# Substitutions in an antibody Fv against a bacterial cold shock domain

The target is a CSD (cold shock domain) protein from bacteria, a member of a family of small β-barrel proteins best known for binding single-stranded nucleic acids.

Target sequence: MNQGTIKRIFRDKGFGFIAADDGREVFFHRSELIGVEMEALSEGDSLTFEVIKGQKGPQAAKIKKT

The binder is an antibody Fv, one heavy and one light variable domain. Residue numbers simply count along each chain and follow no antibody numbering scheme.

Starting design: VH: QVQLQESGPGLVKPSETLSLTCTVSGGSVGNSDYDWGWIRQPPGKGLEWIGSISSSGSTNYNPSLKSRVTISVDTSKNQFSLKMNSMTAADTAVYYCARQDLDVVMDSGPNLVVLFDYWGQGTLVTVSS VL: QSALTQPPSVSGAPGQRVAISCTGSSAYIKSDSFFHWYQQLPRTAPKLLIYGNKYRPSGVPDRFSGSQSGTSASLVITGLQPEDEADYFCQSYVFDINYAVFGTGTKVTVL

Structure prediction before any mutation:
Amino acid sequence: MNQGTIKRIFRDKGFGFIAADDGREVFFHRSELIGVEMEALSEGDSLTFEVIKGQKGPQAAKIKKT
Amino acid sequence: QVQLQESGPGLVKPSETLSLTCTVSGGSVGNSDYDWGWIRQPPGKGLEWIGSISSSGSTNYNPSLKSRVTISVDTSKNQFSLKMNSMTAADTAVYYCARQDLDVVMDSGPNLVVLFDYWGQGTLVTVSS
Amino acid sequence: QSALTQPPSVSGAPGQRVAISCTGSSAYIKSDSFFHWYQQLPRTAPKLLIYGNKYRPSGVPDRFSGSQSGTSASLVITGLQPEDEADYFCQSYVFDINYAVFGTGTKVTVL
């Protein structure tokens, strides 16, 4: 189980970046959000997520706000 | 739509500091969806990215130039600026400001792209005694 | 030198097809990278021509097309016209170091 905080959010474009607790920067897209909308997210919010291989490196999946 | 216009001196003496400003109209430098970049082109040569700045002031610089470059943003004037110290003849170039677009293209899922979708007309800076 | 290498020049007669390669160094350019292309007409600023390997912004004629294979990209101009005489630059982004890289540039000459 991976955890981190939102580092930067492009709310109108539907994506952002997570500063993961393990030190990685992880890209996320709104299509992987569970139980929360992009409009309710802000920088500094805590998330739980799975990491999958994206085309640019690690990408968050099954994202929940904690 | 968005328009960018460079301003600043066209002639700089060796060892002095270049100072350029980009004025943005039809959009806001405070829009967190975009970053703002400086790119240069020596006469008859290719494009070199200098650096970029976010609406919050976070910067990324070309490592080969980082020691002498400062980029800043002034949201109240809707401008961003470039300062480059210790100018030499090798720095003679057309300097462009541009809007840096960080976005997603869907191709078997979301894929990050970073590109420059609007450019100023450029300003020639000559470094000469 | 640059992580993106282009031929210095290509030429073609009006109506012909020209192709411009953009060869990425595997040290920096990943096999799933996205490439963008800019057209720079004489004495003007670069203009975005192709983004995300193959997409055309509004107003760009469909005789311009792009593709990507591995760490490399290609821009193709069909039906070459005199107004296509310009410099063309590819561009990609190295996310590991937050670095925008431009190709070495290609001058297209219309014979």
């Amino acid at each position: 189980m991976n955890q981190g905080t939102i580092k930067r959010i492009f709310r109108d474009k539907g994506f952002g970046f997570i500063a993961a607790d393990d030190g990685r920067e992880v890209f996320f897209h709104r299509s992987e959000l569970i139980g929360v909308e992009m409009e309710a997210l802000s920088e500094g919010d805590s998330l739980t997520f799975e990491v999958i291989k994206g085309q640019k490196g690690p990408q968050a999946a099954k994202i929940k706000k904690t | 739509q968005v328009q960018l216009q460079e301003s600043g001196p066209g002639l700089v003496k060796p060892s002095e500091t270049l100072s350029l400003t980009c004025t943005v109209s039809g959009g806001s430098v405070g829009n967190s969806d975009y970053d703002w970049g400086w790119i240069r082109q020596p006469p008859g040569k290719g494009l070199e990215w200098i650096g970029s700045i976010s609406s919050s002031g976070s910067t990324n610089y070309n490592p080969s130039l980082k020691s002498r470059v400062t980029i800043s943003v002034d949201t109240s004037k809707n401008q961003f600026s470039l300062k480059m110290n210790s100018m030499t003849a090798a720095d003679t170039a057309v300097y462009y400001c541009a809007r840096q677009d960080l976005d997603v293209v869907m191709d078997s899922g979301p894929n990050l792209v970073v590109l420059f979708d609007y450019w100023g007309q450029g300003t020639l800076v000559t470094v000469s005694s | 030198q640059s992580a993106l290498t282009q031929p210095p020049s290509v030429s073609g007669a009006p109506g012909q097809r020209v192709a411009i390669s953009c060869t990425g160094s595997s040290a920096y350019i990943k096999s799933d990278s996205f490439f963008h292309w800019y057209q720079q007409l004489p004495r003007t600023a670069p203009k975005l021509l192709i983004y995300g390997n193959k997409y055309r912004p509004s107003g760009v004629p469909d005789r311009f097309s792009g593709s990507q294979s591995g760490t490399s990209a290609s821009l193709v101009i069909t039906g070459l016209q005199p107004e296509d005489e310009a410099d063309y630059f590819c561009q990609s982004y190295v996310f590991d170091i937050n670095y925008a890289v431009f190709g070495t540039g290609t001058k297209v000459t219309v014979l």

Everything below, the structures as well as the verdicts on binding, is computed from predicted models; none of it has been measured.

In the starting model, the Fv sits over a patch of the target that is both aromatic and basic. Target F10, F15, F17, F27 and H29 form the greasy part, R8 and K13 supply positive charge, and Q55 and K56 lie in a loop at the edge. Heavy CDR-H3 covers most of this. Its L102 rests against F10, F15 and F17 while its backbone hydrogen-bonds to K13, V104 and P110 cover F27 and H29, and L112 reaches F15, F17, F27 and K56. Heavy N111 hydrogen-bonds to Q55. Two heavy-chain acids pair with the target's bases: D35 (CDR-H1) with R8, and D101 (CDR-H3) with K13. Heavy D33 is more awkward, touching K13 but also sitting near the target's acidic D12. The light chain contributes D32 against Q55, and F34 and F95 against K56.

Each step below tests one substitution on the template, meaning the best design so far.

## 1. Light F34G

Light F34, in CDR-L1, lies against the target's K56 at the edge of the interface. The substitution to glycine removes the whole aromatic side chain.

This binder is predicted to bind as strongly as the template, which stays as it was. G34 has no lasting contact with the target. The ring's contact with K56 probably contributes little, perhaps because a lysine at the rim can stay in water at little cost.

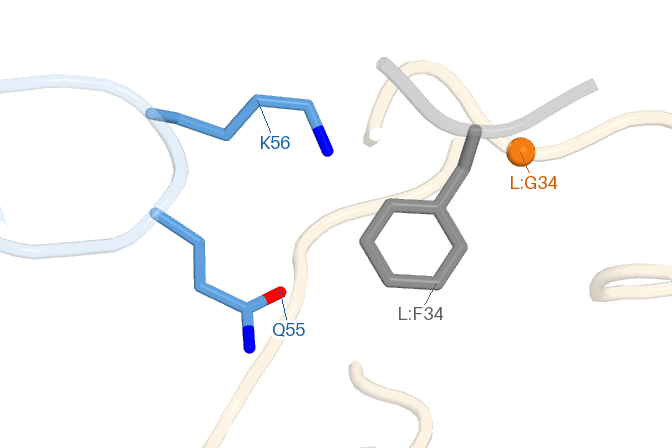
Close-up of light F34G with target Q55 and K56; the old side chain is gray, the new one orange and the target's residues blue. Dashes in these pictures mark polar contacts in a single prediction; the text follows the consensus of the predictions, so the two can differ.

## 2. Heavy L112I

Heavy L112, late in CDR-H3, touches target F15, F17, F27 and K56. Isoleucine is just as greasy and has the same number of atoms, but it branches closer to the backbone.

Bearing the L112I substitution, the binder is predicted to bind the target less strongly, so the template is kept. I112 still meets F17 and F27 but no longer F15 or K56. Since size and polarity barely change, the likely culprit is side-chain shape.

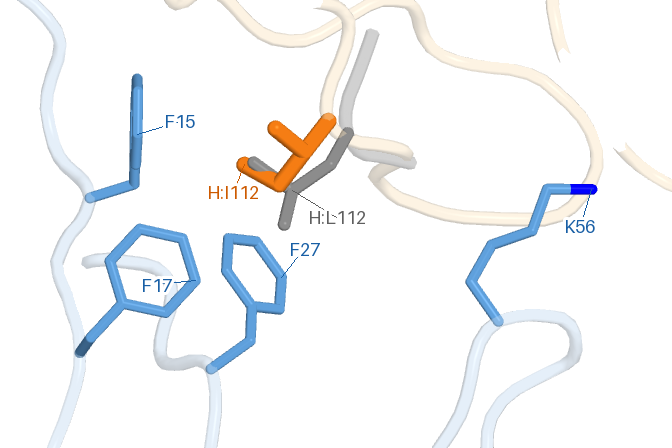
Close-up of heavy L112I with target F15, F17, F27 and K56.

## 3. Heavy S54Q

Heavy S54, in CDR-H2, is a short polar residue that only grazes the target's R8. Glutamine is also polar and uncharged, but considerably longer.

Predicted affinity for the target: improved. The substitution is carried forward, and the template now has Q54. The new side chain lies against R8, adding to the salt bridge that heavy D35 already makes there. Heavy L112 loses its contact with F27 in this model, yet the balance is still favorable. Longer reach toward R8 is the plausible reason.

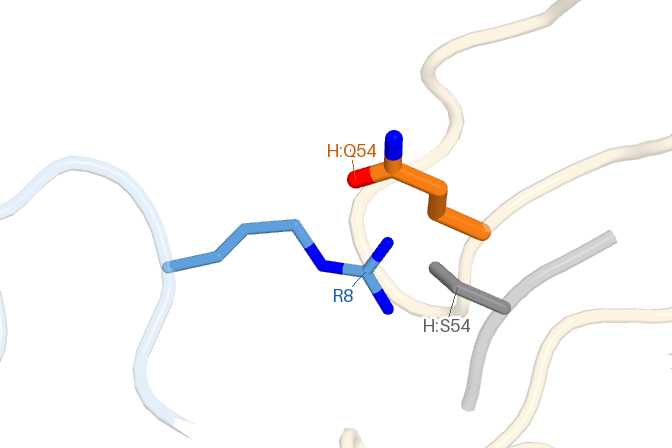
Close-up of heavy S54Q with target R8.

## 4. Heavy L112G

Back to heavy L112, which in the current template rests on target F15 and F17 and makes a backbone hydrogen bond to Q55. Glycine strips away the side chain altogether.

Relative to the template, L112G is predicted to weaken the association with the target, and by a large margin. The template does not change. G112 has only marginal contact with F27 and K56, and the backbone hydrogen bond is gone as well. The loss of greasy surface against the phenylalanines probably accounts for much of the damage.

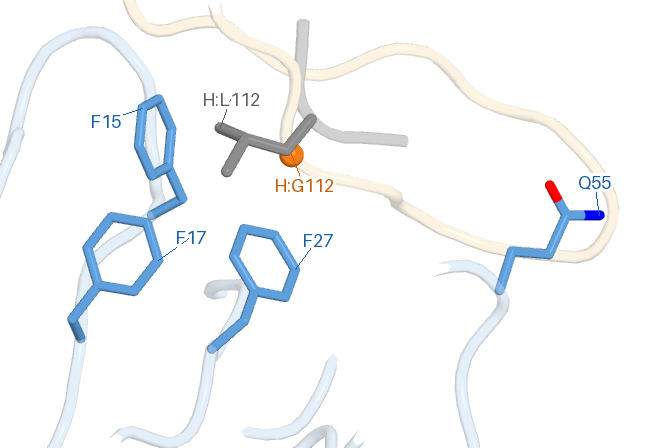
Close-up of heavy L112G with target F15, F17, F27 and Q55.

## 5. Light S31A

Light S31, in CDR-L1, has no lasting contact with the target. Alanine swaps its hydroxyl for a plain methyl-sized side chain.

Seemingly, the S31A variant's affinity for the target is the same as the template's, as far as the prediction goes, and the template stands. A31 makes no lasting contact either. Heavy L112 picks up K56 in this model, with no visible benefit. A small change at a residue that does not engage the target would be expected to matter little.

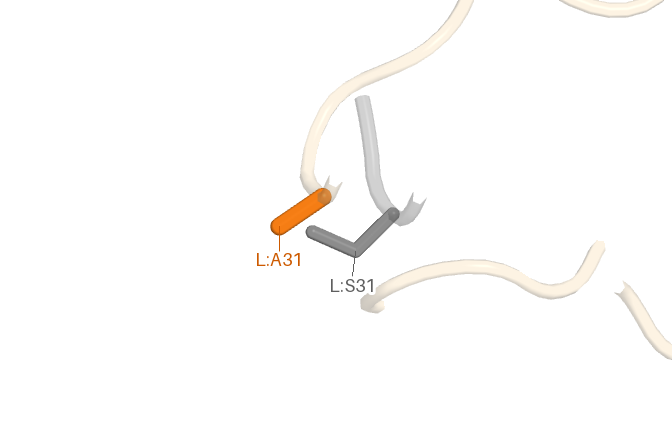
Close-up of light S31A, with no target residue close enough to be drawn.

## 6. Heavy Y34F

Heavy Y34, in CDR-H1, sits between two acids, D33 and D35, and only brushes the target's K13. Phenylalanine keeps the ring and drops the hydroxyl.

The predicted outcome is a binder that holds the target as strongly as the template, so nothing is carried forward. F34 makes slight contact with R8 and K13. The hydroxyl appears dispensable here, which fits its having no hydrogen bond to the target in the template.

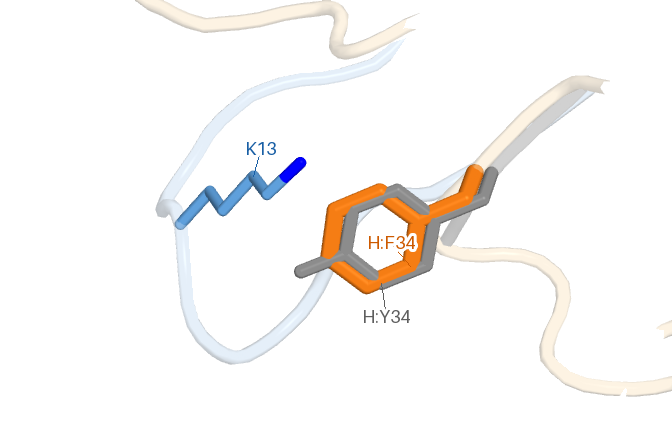
Close-up of heavy Y34F with target K13.

## 7. Heavy L102P

Heavy L102, early in CDR-H3, rests on target F10 and F17, and its backbone hydrogen-bonds to K13. Proline is smaller and stiffens the backbone, but is still nonpolar.

Bearing the L102P substitution, the binder is predicted to bind the target with unchanged strength, and the template keeps its leucine. P102 retains F10 and the backbone hydrogen bond to K13 but gives up F17. Light D32 gains a backbone hydrogen bond to K56, which may help to offset that loss.

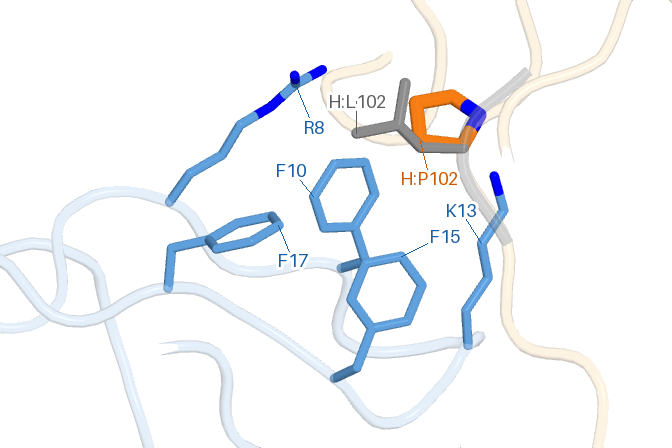
Close-up of heavy L102P with target R8, F10, K13, F15 and F17.

## 8. Heavy D101E

Heavy D101, next door in CDR-H3, forms a salt bridge with the target's K13. Glutamate carries the same negative charge on a side chain one carbon longer.

Predicted affinity for the target: improved. The substitution is carried forward, so the template now combines Q54 with E101. E101 keeps the salt bridge to K13, and heavy L112 regains its contact with F27. The contact list shows no new partner for residue 101 itself; the extra length may simply let the acid meet the lysine more comfortably.

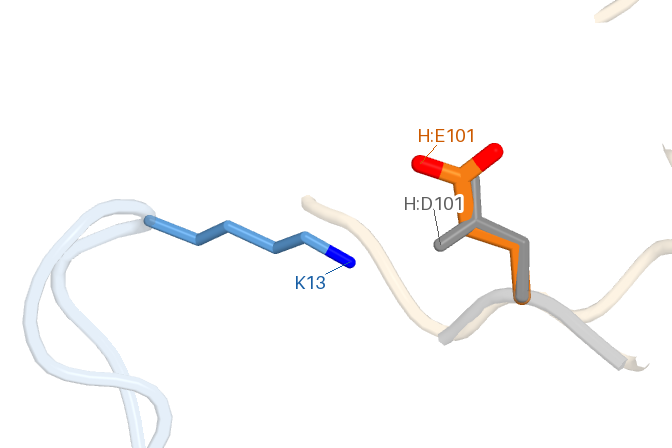
Close-up of heavy D101E with target K13.

## 9. Heavy Q54E

Heavy Q54, gained in step 3, lies against the target's R8. Glutamate is nearly the same size but brings a negative charge.

Relative to the template, Q54E is not predicted to alter the association with the target, and Q54 stays. E54 keeps the contact and adds a salt bridge with R8. One possible reason for the lack of gain is that heavy D35 already pairs with that arginine, so a second acid has less to offer.

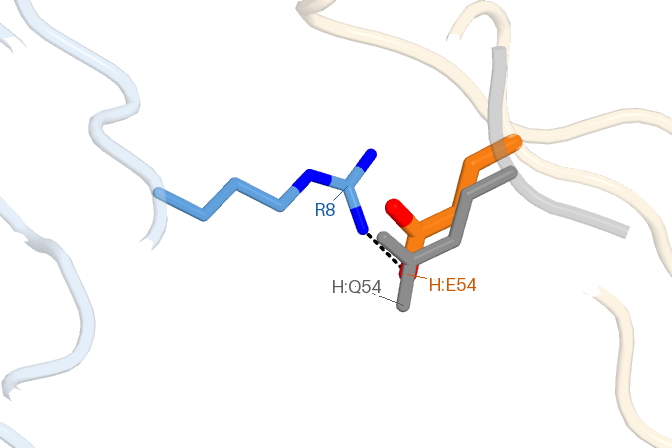
Close-up of heavy Q54E with target R8.

## 10. Heavy L102R

In the current template, heavy L102 rests on target F10 and F15, with its backbone hydrogen bond to K13 intact. Arginine is much longer and positively charged.

Seemingly, the L102R variant's affinity for the target is far lower than the template's, according to the prediction, and the leucine remains. R102 still touches F10 and F15 and keeps the backbone hydrogen bond, but it places its positive charge near the target's R8. Repulsion between like charges is the likely reason.

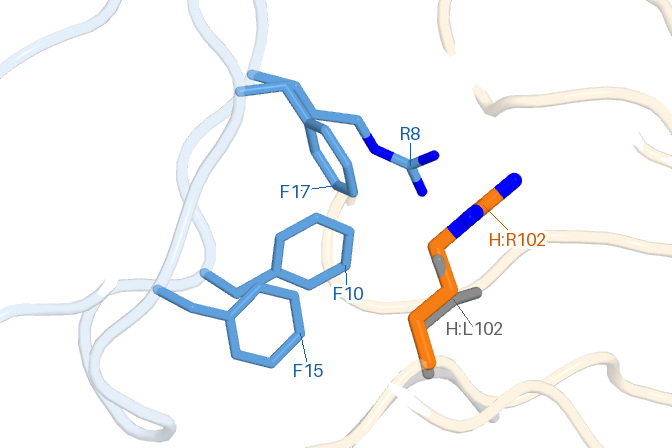
Close-up of heavy L102R with target R8, F10, F15 and F17.

## 11. Heavy Y34I

Heavy Y34 makes only light contact with target R8 and K13. Isoleucine replaces the flat ring with a smaller, branched aliphatic side chain.

This binder is predicted to bind more weakly than the template, which is left alone. I34 grazes R8 and loses K13, while neighboring heavy D33 moves into contact with F10. Phenylalanine was tolerated here and isoleucine is not, so an aromatic ring seems to be what matters, perhaps by supporting the loop more than by touching the target.

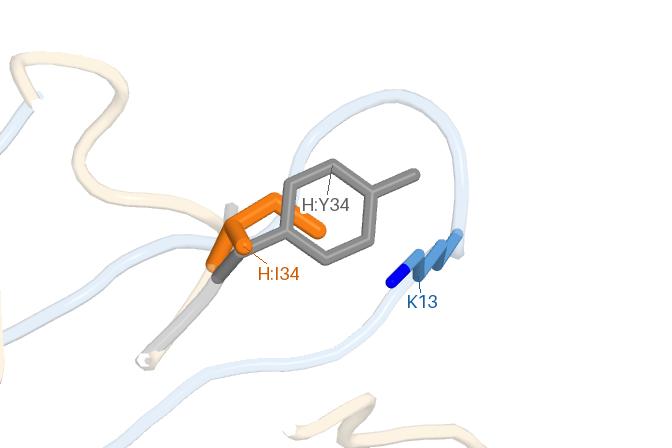
Close-up of heavy Y34I with target K13.

## 12. Heavy L102P

This is the same substitution as in step 7, now tested on a template that has E101 beside it. Heavy L102 again rests on target F10 and F15 and hydrogen-bonds to K13 through its backbone.

Bearing the L102P substitution, the binder is this time predicted to bind the target less strongly, and L102 stays. P102 keeps every listed contact, and E101 gains some extra contact with K13, so the contacts do not explain the drop. Rigid proline may suit the longer neighboring E101 less well than it suited D101.

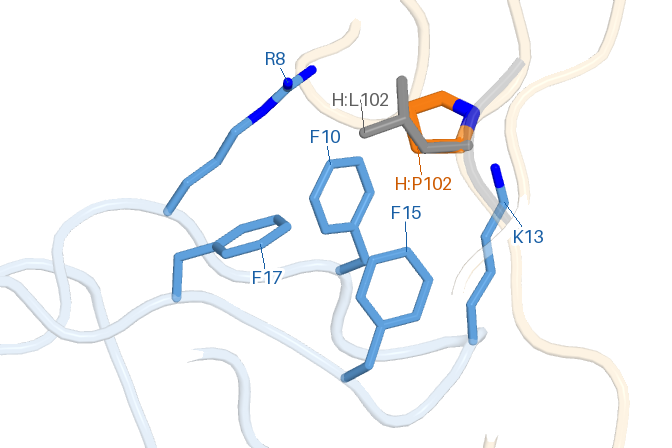
Close-up of heavy L102P with target R8, F10, K13, F15 and F17.

## 13. Heavy L102F

Heavy L102 holds the same contacts with target F10, F15 and K13. Phenylalanine is bulkier and aromatic, which might look natural opposite two phenylalanines.

Predicted affinity for the target: worsened. The template is unchanged. F102 keeps all the leucine's contacts, and several appear elsewhere: heavy D33 with F10, light F34 with K56, and a light D32 backbone hydrogen bond to K56. Heavy M106, however, loses H29. The extra bulk may shift the loop slightly, though the contacts alone do not settle it.

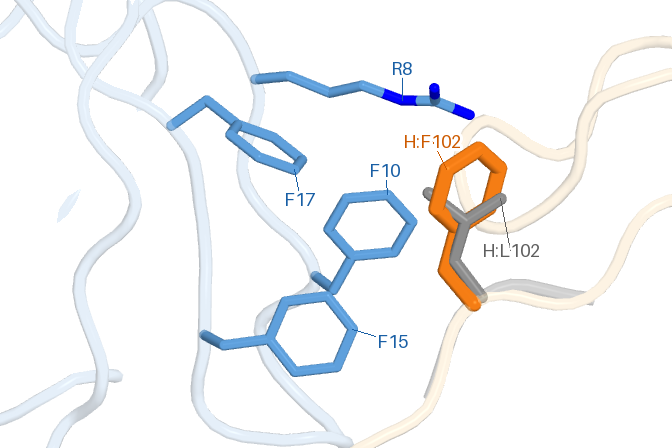
Close-up of heavy L102F with target R8, F10, F15 and F17.

## 14. Heavy P110G

Heavy P110, in the second half of CDR-H3, covers target F27 and H29. Glycine removes the ring and makes the backbone more flexible.

Relative to the template, P110G is predicted to weaken the association with the target, so the proline is kept. G110 merely skims F27 and Q59, and heavy M106 lets go of H29. Lost nonpolar surface is a sufficient explanation, with added loop flexibility a possible contributor.

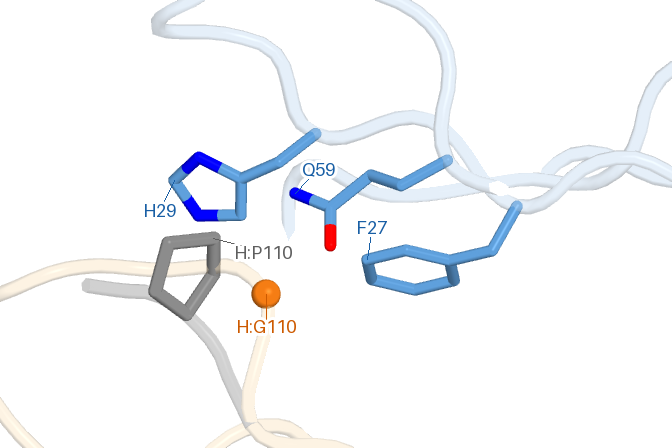
Close-up of heavy P110G with target F27, H29 and Q59.

## 15. Heavy Q54H

Heavy Q54 lies against the target's R8, as before. Histidine is shorter in reach and has a ring that can carry some positive charge.

Seemingly, the Q54H variant's affinity for the target is lower than the template's in this prediction, and Q54 remains. H54 touches R8 and even hydrogen-bonds to it, and heavy D33 gains F10, but heavy D35 loses its salt bridge with R8. Giving up that charge pairing probably costs more than the new hydrogen bond returns.

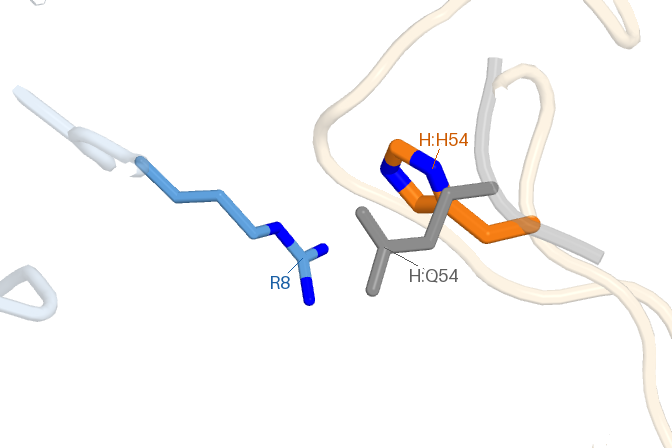
Close-up of heavy Q54H with target R8.

## 16. Heavy P110W

Heavy P110 again starts out against target F27 and H29. Tryptophan goes the opposite way from glycine, to the largest side chain available.

This binder is predicted to bind more weakly than the template, and the proline stays. W110 keeps H29 but loses F27, and heavy M106 loses H29 too. The large ring system is probably too big for the space that proline fills.

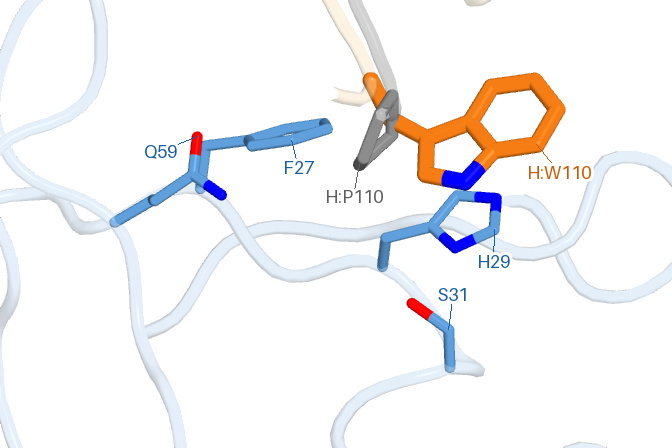
Close-up of heavy P110W with target F27, H29, S31 and Q59.

## 17. Heavy L102V

Heavy L102 still rests on target F10 and F15, with its backbone hydrogen bond to K13. Valine is one carbon shorter and equally nonpolar in kind.

Bearing the L102V substitution, the binder is predicted to bind the target less strongly, so the leucine is retained. V102 shows the same contacts, which therefore do not account for the result. A slightly looser fit from the smaller side chain is a reasonable guess.

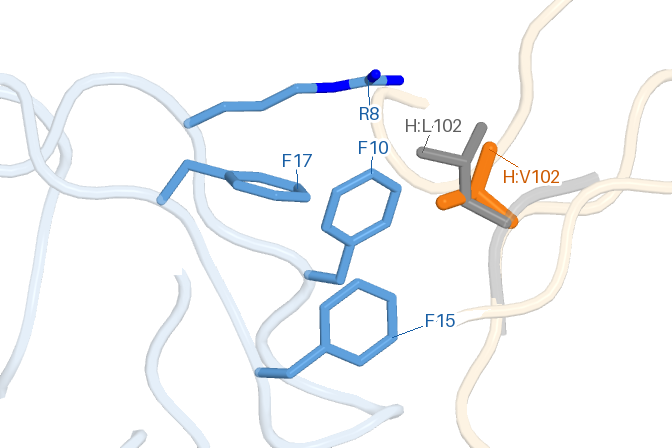
Close-up of heavy L102V with target R8, F10, F15 and F17.

## The final design

The best design is the starting Fv with two heavy-chain substitutions, S54Q and D101E. Its predicted binding is far stronger than the starting design's, although the modelled interface itself is only moderately certain.

Final design: VH: QVQLQESGPGLVKPSETLSLTCTVSGGSVGNSDYDWGWIRQPPGKGLEWIGSIQSSGSTNYNPSLKSRVTISVDTSKNQFSLKMNSMTAADTAVYYCARQELDVVMDSGPNLVVLFDYWGQGTLVTVSS VL: QSALTQPPSVSGAPGQRVAISCTGSSAYIKSDSFFHWYQQLPRTAPKLLIYGNKYRPSGVPDRFSGSQSGTSASLVITGLQPEDEADYFCQSYVFDINYAVFGTGTKVTVL

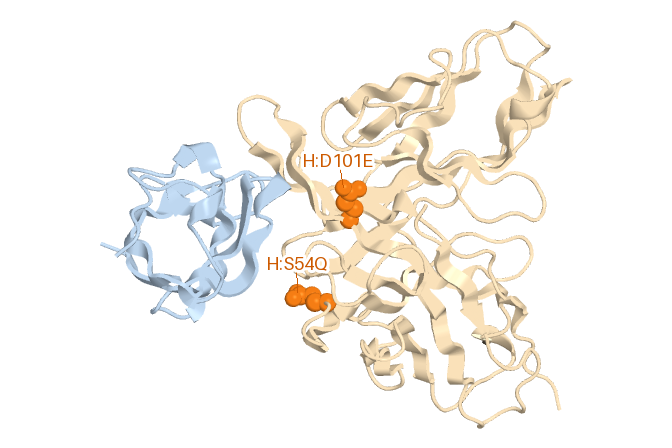
The whole final complex, with the target pale blue, the binder pale orange and the side chains that differ from the start shown as orange spheres.

## What this target wants from a binder

The predictions favor a heavy-chain interface that matches two features of the target: its positive charges and its phenylalanine-rich surface.

For the charges, the favored arrangement puts an acid opposite each base. Heavy 101 does best as glutamate facing K13, ahead of aspartate. Heavy D35 pairs with R8; it was never substituted, but the one variant that lost this pairing, Q54H, is predicted to be weaker. At heavy 54, a long side chain that reaches R8 is favored over serine. Glutamine and glutamate come out level, while histidine falls behind. Additional positive charge near R8 is best avoided, as L102R suggests.

For the phenylalanines, medium-sized nonpolar side chains of the right shape are favored. Heavy 112 wants leucine: isoleucine is weaker, and glycine much weaker. Heavy 110 wants proline, with both the smaller glycine and the larger tryptophan predicted to be worse. Heavy 102 also favors leucine in the final setting, over valine, phenylalanine, proline and especially arginine. Proline matched leucine there while residue 101 was still aspartate, so that preference depends on the neighbor.

Heavy 34 appears to need an aromatic ring, with or without a hydroxyl, even though it hardly contacts the target. The light-chain positions tested, 31 and 34, look tolerant, at least to S31A and F34G in the templates where they were tried.

One broader lesson is that contact lists are an incomplete guide. Several substitutions at heavy 102 keep their contacts and are still predicted to bind less well, so fit deserves as much attention as the number of neighbors.